# Side-chain variants of a minibinder against a bacterial UPF0033 protein

The target is a bacterial UPF0033 domain-containing protein, of which the sequence may represent a single domain. The binder is an 82-residue minibinder.

Target sequence: MEAAVRIDTRGALCPMPILELAKAMRALAPGTLVELVSTDRGLEADLPAWCEATGNPLVRMERRERLYVGWVRKAG

Starting binder sequence: MSEEERERAELKRLLRAMIADLDREERKAGVEGATDEFKKDLRELIEMDLSDLKVLVKFFVKKFKEIKEELRRLRESKLAAQ

Predicted starting complex, target first:
Amino acid sequence: MEAAVRIDTRGALCPMPILELAKAMRALAPGTLVELVSTDRGLEADLPAWCEATGNPLVRMERRERLYVGWVRKAG
Amino acid sequence: MSEEERERAELKRLLRAMIADLDREERKAGVEGATDEFKKDLRELIEMDLSDLKVLVKFFVKKFKEIKEELRRLRESKLAAQ
Repeated sequence: MEAAVRIDTRGALCPMPILELAKAMRALAPGTLVELVSTDRGLEADLPAWCEATGNPLVRMERRERLYVGWVRKAG
Repeated sequence: MSEEERERAELKRLLRAMIADLDREERKAGVEGATDEFKKDLRELIEMDLSDLKVLVKFFVKKFKEIKEELRRLRESKLAAQ
């Protein structure tokens, strides 16, 4: 899946990846696909919760051993 | 004061209180500075727009509670070792 923006937060603990995603979303046009990369297990719960709370659709989420990758579309 | 200004002030007060509480808990556990990165993130959250602040606060409160419990266990572990 190709994304226009990639946010790499490997090494950061939740909720920092979610904070970084929220900050990045402010500058993005509606419809933009964002890839968020994390090494924190907490992302599995936090990213869907944030997407639900903000209305930005969670398009896909993958776990690759120690990587958690989410694709979120900027609503609007 | 508007409802938004009141709500923002209350959330900022909560977040600042969390920072102060972590400072106290670090001192009790003998690990001053241990939560500096998280406190930096809390200070960043305080400056965000109200719409983001309202959503993100719950994630930070969850992590704050986890950190406090870790500090409490560390303090108790040190006391047990004496």

The site is mostly helical. Target loop residues L13, C14 and P15 lead into a helical stretch bearing M16, I18, L19, E20, A22, K23 and R26, while a second stretch contributes D46, A49, W50, A53 and T54. The starting binder meets this surface with helix 2, helix 3 and the loop between them.

All structures and effects on binding are computed, so they are plausible estimates rather than measurements. Each candidate is made from, and compared with, the best design so far, called the incumbent.

## 1. L to F at position 56

Binder L56, in helix 3, rests against target I18 and L19. When F is modeled here, the complex is greatly destabilized, and the starting design remains the incumbent. The candidate cannot be placed reliably on the target, so its contacts are unknown. A rigid ring may be too bulky for the space that leucine occupies.

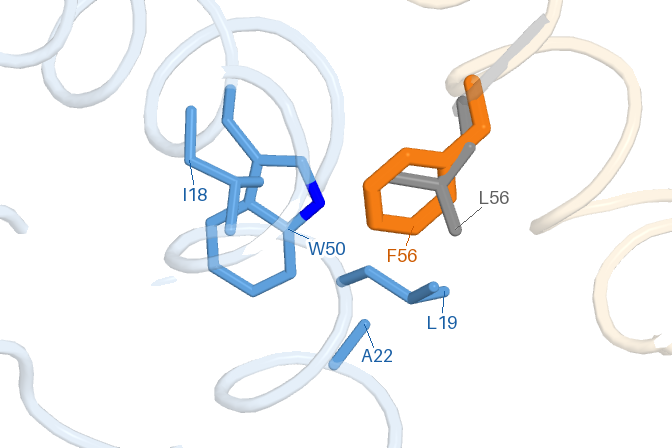
L to F at position 56, with the old side chain in gray, the new one in orange, and target I18, L19, A22 and W50 in blue. In every panel, a dashed line is a polar contact in that particular model; a bond that most other predictions lack is treated as absent in the text.

## 2. L to Y at position 45

Binder L45, in helix 2, only grazes target L19. Carrying Y here, the binder is predicted to bind far worse than the incumbent, and L45 stays. No dependable arrangement of the complex emerges. Since leucine makes so little direct contact, the larger, more polar tyrosine may disturb the binder's own packing or crowd its approach to the target.

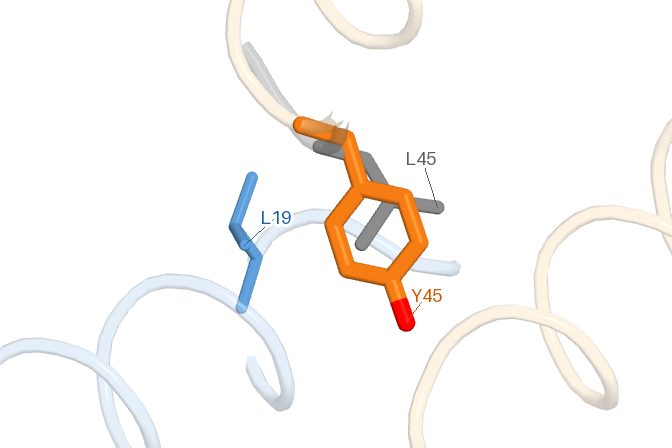
L to Y at position 45, beside target L19.

## 3. E to Q at position 44

Binder E44, in helix 2, lies against target L19 and K23 and forms a salt bridge with the lysine, but it also sits near the like charge of target E20. The Q variant is predicted to bind about as strongly and is not adopted. Q44 keeps the L19 contact and hydrogen-bonds to K23. Removing the charge plausibly gives up an attraction and a repulsion that roughly cancel.

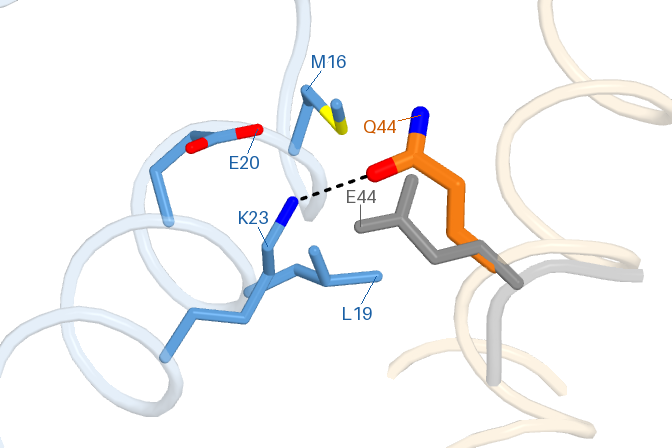
E to Q at position 44, with target M16, L19, E20 and K23.

## 4. F to R at position 59

Binder F59, in helix 3, sets its ring against target D46, A49 and W50. With R modeled in its place, the complex is strongly destabilized, so F59 is retained. The prediction yields no trustworthy binding geometry. Arginine could in principle pair with target D46, but a flexible, charged side chain is probably a poor substitute for the ring on this patch.

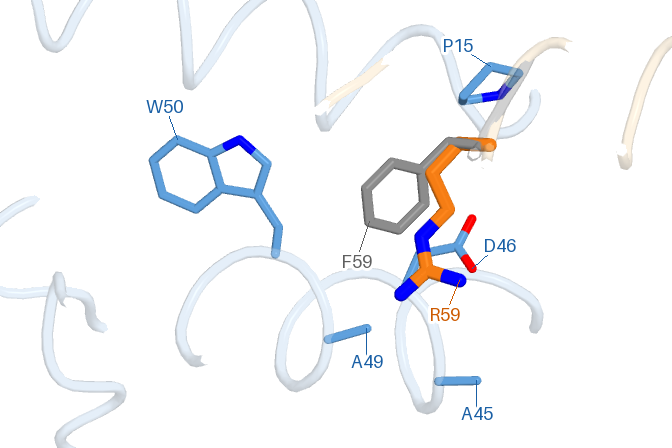
R in place of F at position 59, with the variant laid onto the earlier design's pose near target P15, A45, D46, A49 and W50.

## 5. S to T at position 51

Binder S51, in the loop, makes marginal contact with target R26. Carrying T, the binder is expected to bind much like the incumbent, which is kept. T51 has no persistent contact with the target, suggesting that neither small hydroxyl side chain contributes much to the interface.

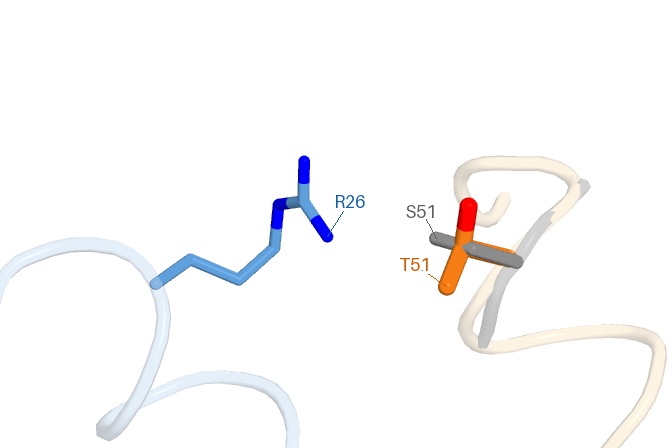
S to T at position 51, with target R26.

## 6. E to W at position 37

Binder E37, in helix 2, has no consistent contact with the target. The W variant is predicted to bind more strongly and becomes the incumbent. W37 reaches target L13, and binder D41 gains a contact with target L19. The benefit may come from covering the loop leucine, or more generally from replacing a charge beside a hydrophobic edge of the site.

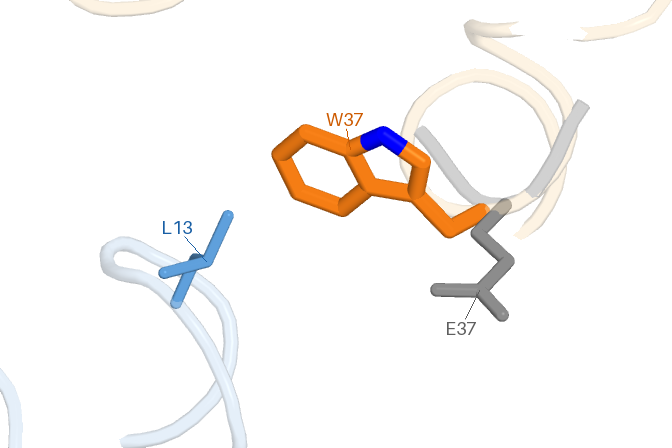
E to W at position 37, with target L13.

## 7. F to V at position 38

Binder F38, in helix 2, sits against target P15 in the incumbent. When V is modeled, the complex is greatly destabilized, and the mutation is dropped. V38 makes no lasting target contact. Binder M48 also loses target K23, although binder V55 gains target A53. Valine is probably too short to cover the proline, and its branched shape is less suited to a helix.

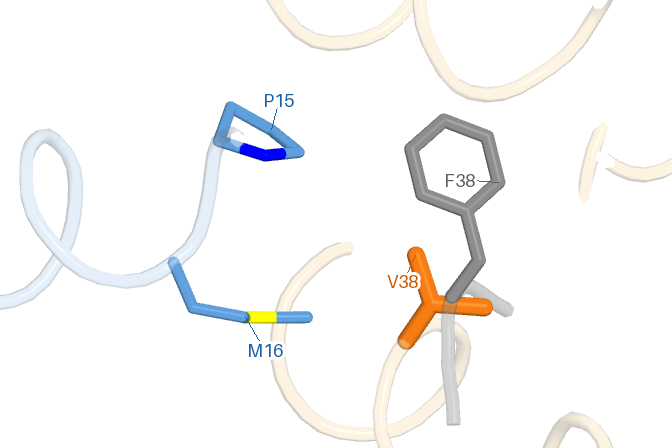
F to V at position 38, with target P15 and M16.

## 8. D to E at position 49

Binder D49, in the loop, forms a salt bridge with target R26. With E here, predicted binding resembles that of the incumbent, and D49 stays. E49 lies against R26 without forming the bridge. This ion pair may be worth little, as is common near solvent, or the new packing may offset its loss.

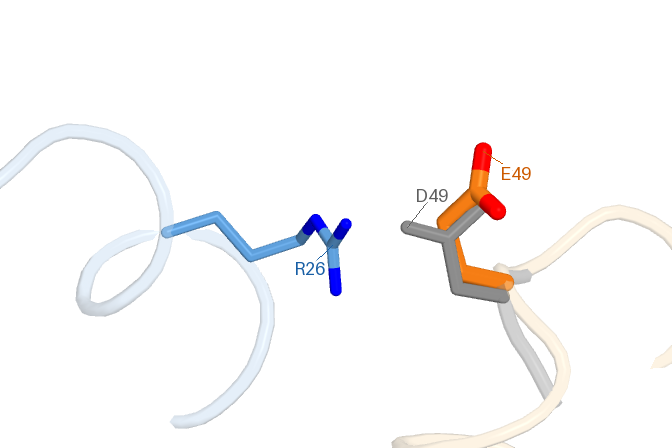
D to E at position 49, with target R26.

## 9. L to F at position 50

Binder L50 lies in the loop and does not steadily engage the target. The F variant is expected to bind more strongly, and it becomes the incumbent, carrying both W37 and F50. The ring contacts target L19, A22, K23 and R26, apparently using a surface of nonpolar residues and the aliphatic stems of basic ones.

The surrounding interface also shifts. Binder M48 meets target R26, binder D49 forms a backbone hydrogen bond with that arginine, and binder D52 hydrogen-bonds to target W50. Binder F38, D41 and M48 lose contact with target P15, M16 and L19, respectively. The gain may reflect both the ring and this reseating.

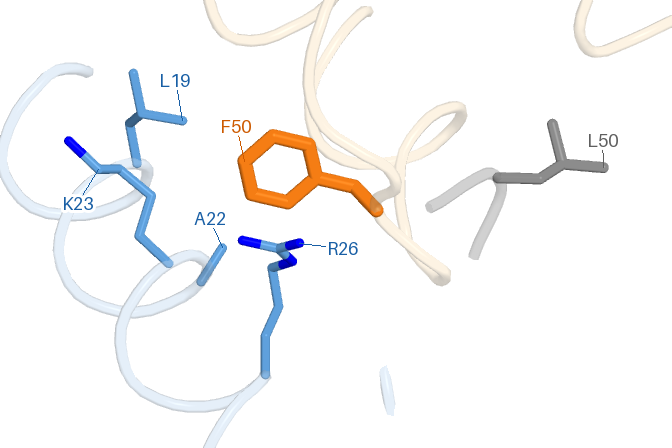
L to F at position 50, with the old binder laid onto the new pose beside target L19, A22, K23 and R26.

## 10. F to M at position 50

Binder F50 spans target L19, A22, K23 and R26. When M is modeled instead, the complex is destabilized, and F50 is kept. M50 finds no stable target contact. The M48 contact and D49 backbone bond to target R26 disappear, as does the bond from binder D52 to target W50. Binder F38, D41 and E44 instead meet target P15, M16 and L19, respectively. Flexible methionine seems unable to hold the loop against the target as the ring does.

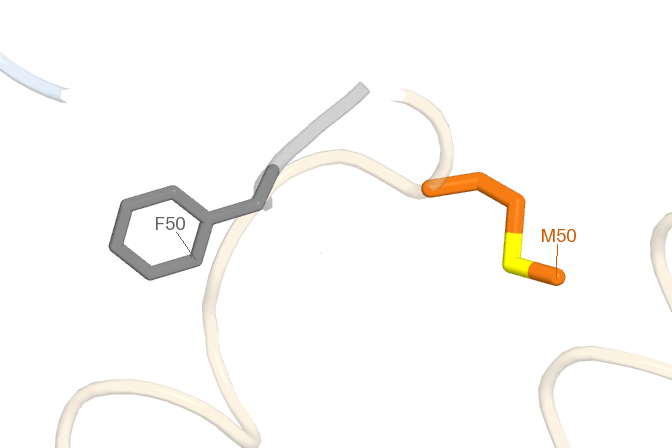
F to M at position 50, with the old binder laid onto the new pose and no target residue close enough to draw.

## 11. F to W at position 50

This mutation enlarges the binder ring that lies on target L19, A22, K23 and R26. Carrying W, the binder is predicted to bind worse than the incumbent, which stands. The tryptophan does not settle on the target. Binder M48 trades target K23 and R26 for L19, and binder D49 loses its backbone bond to R26, while binder F38 and D41 regain target P15 and M16. Together with L and M, this suggests that the position rewards the size and shape of phenylalanine beyond hydrophobicity alone.

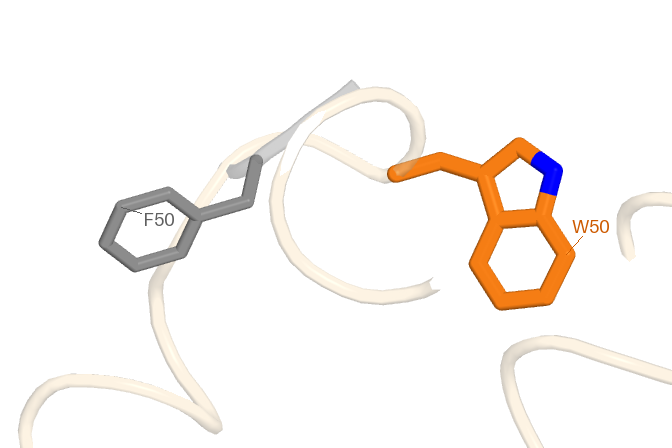
F to W at binder position 50, with the old binder laid onto the new pose and no target residue near enough to show.

## 12. F to Y at position 59

In the incumbent, binder F59 touches target P15, I18, D46, A49 and W50. The Y variant is predicted to bind far less strongly and is set aside. Y59 keeps I18, D46 and W50 and hydrogen-bonds to the target backbone at D46 and W50, but it loses P15 and A49. Accommodating the hydroxyl may displace the ring and cost more in desolvation than the new bonds repay.

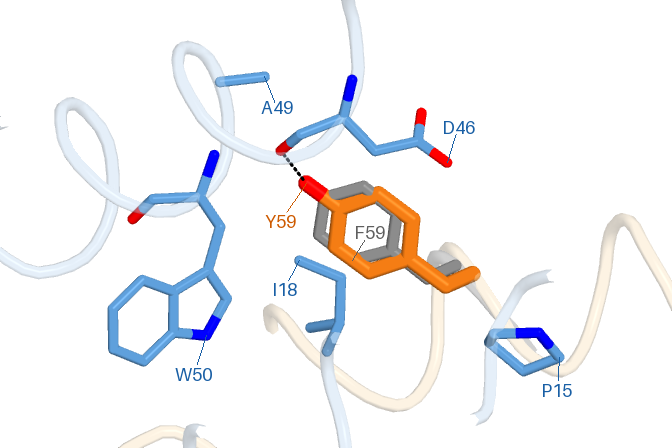
F to Y at position 59, with target P15, I18, D46, A49 and W50.

## 13. M to D at position 48

Binder M48, in the loop, lies along target K23 and R26. Modeling D here greatly destabilizes the complex, so M48 remains. D48 contacts R26 and forms a salt bridge with it but loses K23. Binder E44 now lies against target K23 and is no longer close to target E20. These seemingly favorable changes do not explain the result. Lost nonpolar bulk, or crowding of negative charge near binder D49 and D52, may be responsible.

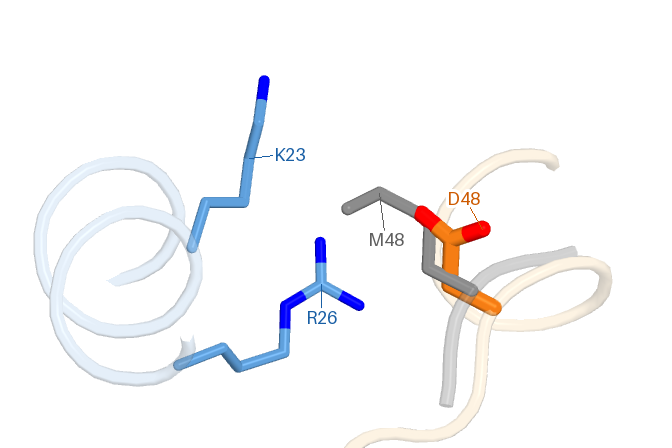
M to D at position 48, with target K23 and R26.

## 14. F to W at position 59

Binder F59 sits among target P15, I18, D46, A49 and W50. Carrying W, the binder is expected to bind far worse than the incumbent, and F59 is retained. W59 hydrogen-bonds to D46 and keeps the other contacts except I18, while binder E44 moves away from target E20. As with tyrosine, an added hydrogen bond apparently cannot make up for a poorer fit.

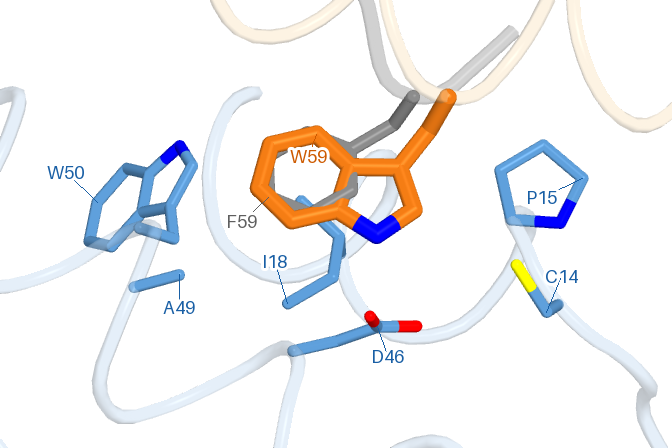
F to W at position 59, with target C14, P15, I18, D46, A49 and W50.

## 15. D to G at position 41

Binder D41, in helix 2, contacts target L19. The G variant is predicted to bind more strongly, so G41 joins W37 and F50 in the incumbent. Glycine only brushes target M16 and L19, but binder W37, F38 and E44 gain contacts with target M16, P15 and K23, respectively. Binder F59 loses target P15. Removing a carboxylate from a hydrophobic surface may let helix 2 settle closer, outweighing the usual cost of glycine in a helix.

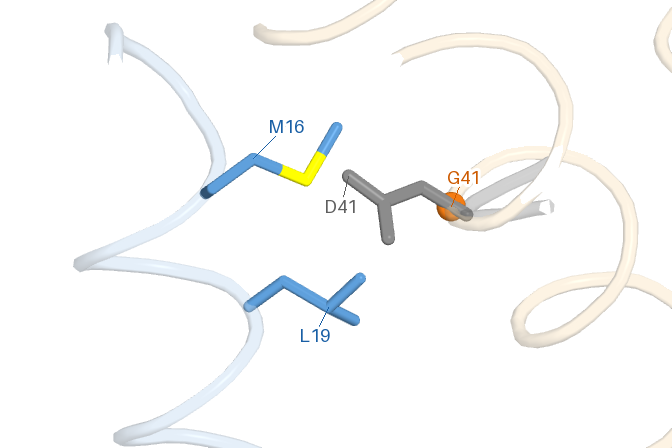
D to G at position 41, with target M16 and L19.

## 16. W to I at position 37

Binder W37 covers target L13 and M16. When I is modeled, the stability of the complex is essentially unaffected, and W37 stays. I37 makes only slight contact with M16. The earlier gain at this position may therefore owe more to replacing glutamate with a nonpolar residue than to the indole itself, although the two comparisons use different backgrounds.

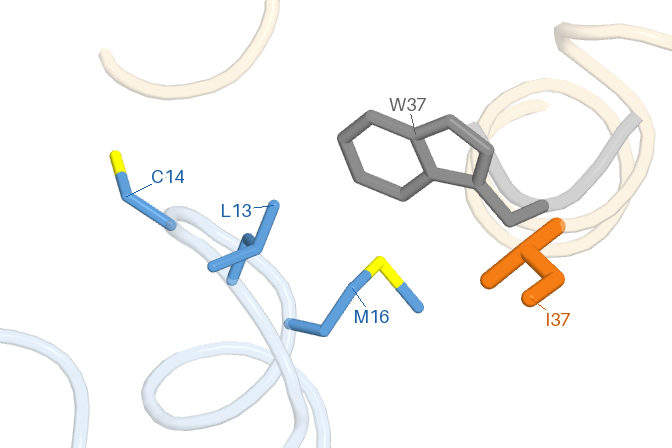
W to I at position 37, with target L13, C14 and M16.

## The best design and what the target favors

The best design carries E to W at position 37, D to G at position 41 and L to F at position 50. It is predicted to bind far better than the starting design, and its interface is modeled with confidence.

Final binder sequence: MSEEERERAELKRLLRAMIADLDREERKAGVEGATDWFKKGLRELIEMDFSDLKVLVKFFVKKFKEIKEELRRLRESKLAAQ

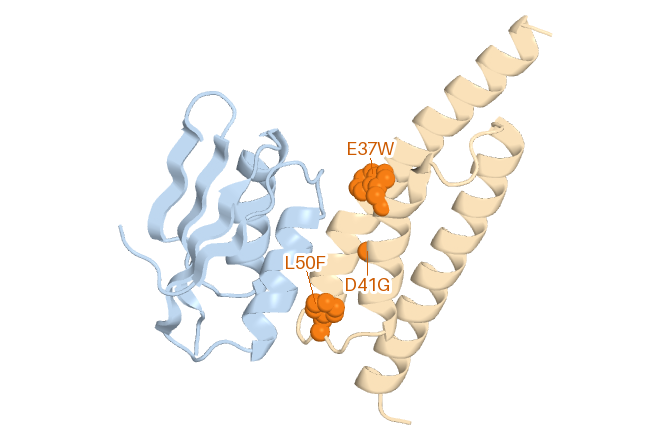
The whole final complex, with the target in pale blue, the binder in pale orange and the side chains that differ from the start as orange spheres.

The predictions favor an interface built on closely fitted phenylalanines: binder F38 on target P15, F50 across target L19, A22, K23 and R26, and F59 against target D46, A49 and W50. They also favor keeping binder L45, M48 and L56, with glycine rather than aspartate at position 41 and a nonpolar residue such as W or I at position 37. Binder D52, V55, F60 and K63 also contact the target, but their preferences are untested. Conservative polar exchanges at binder positions 44, 49 and 51 appear to be tolerated.

The predictions disfavor the bulkier rings tried at binder positions 45 and 56, shortening to valine at 38, acidic residues at 37, 41 and 48, and every tested alternative to F at 50 and 59. On this target, a new hydrogen bond or salt bridge is not expected to compensate for the loss of a well-fitted nonpolar side chain.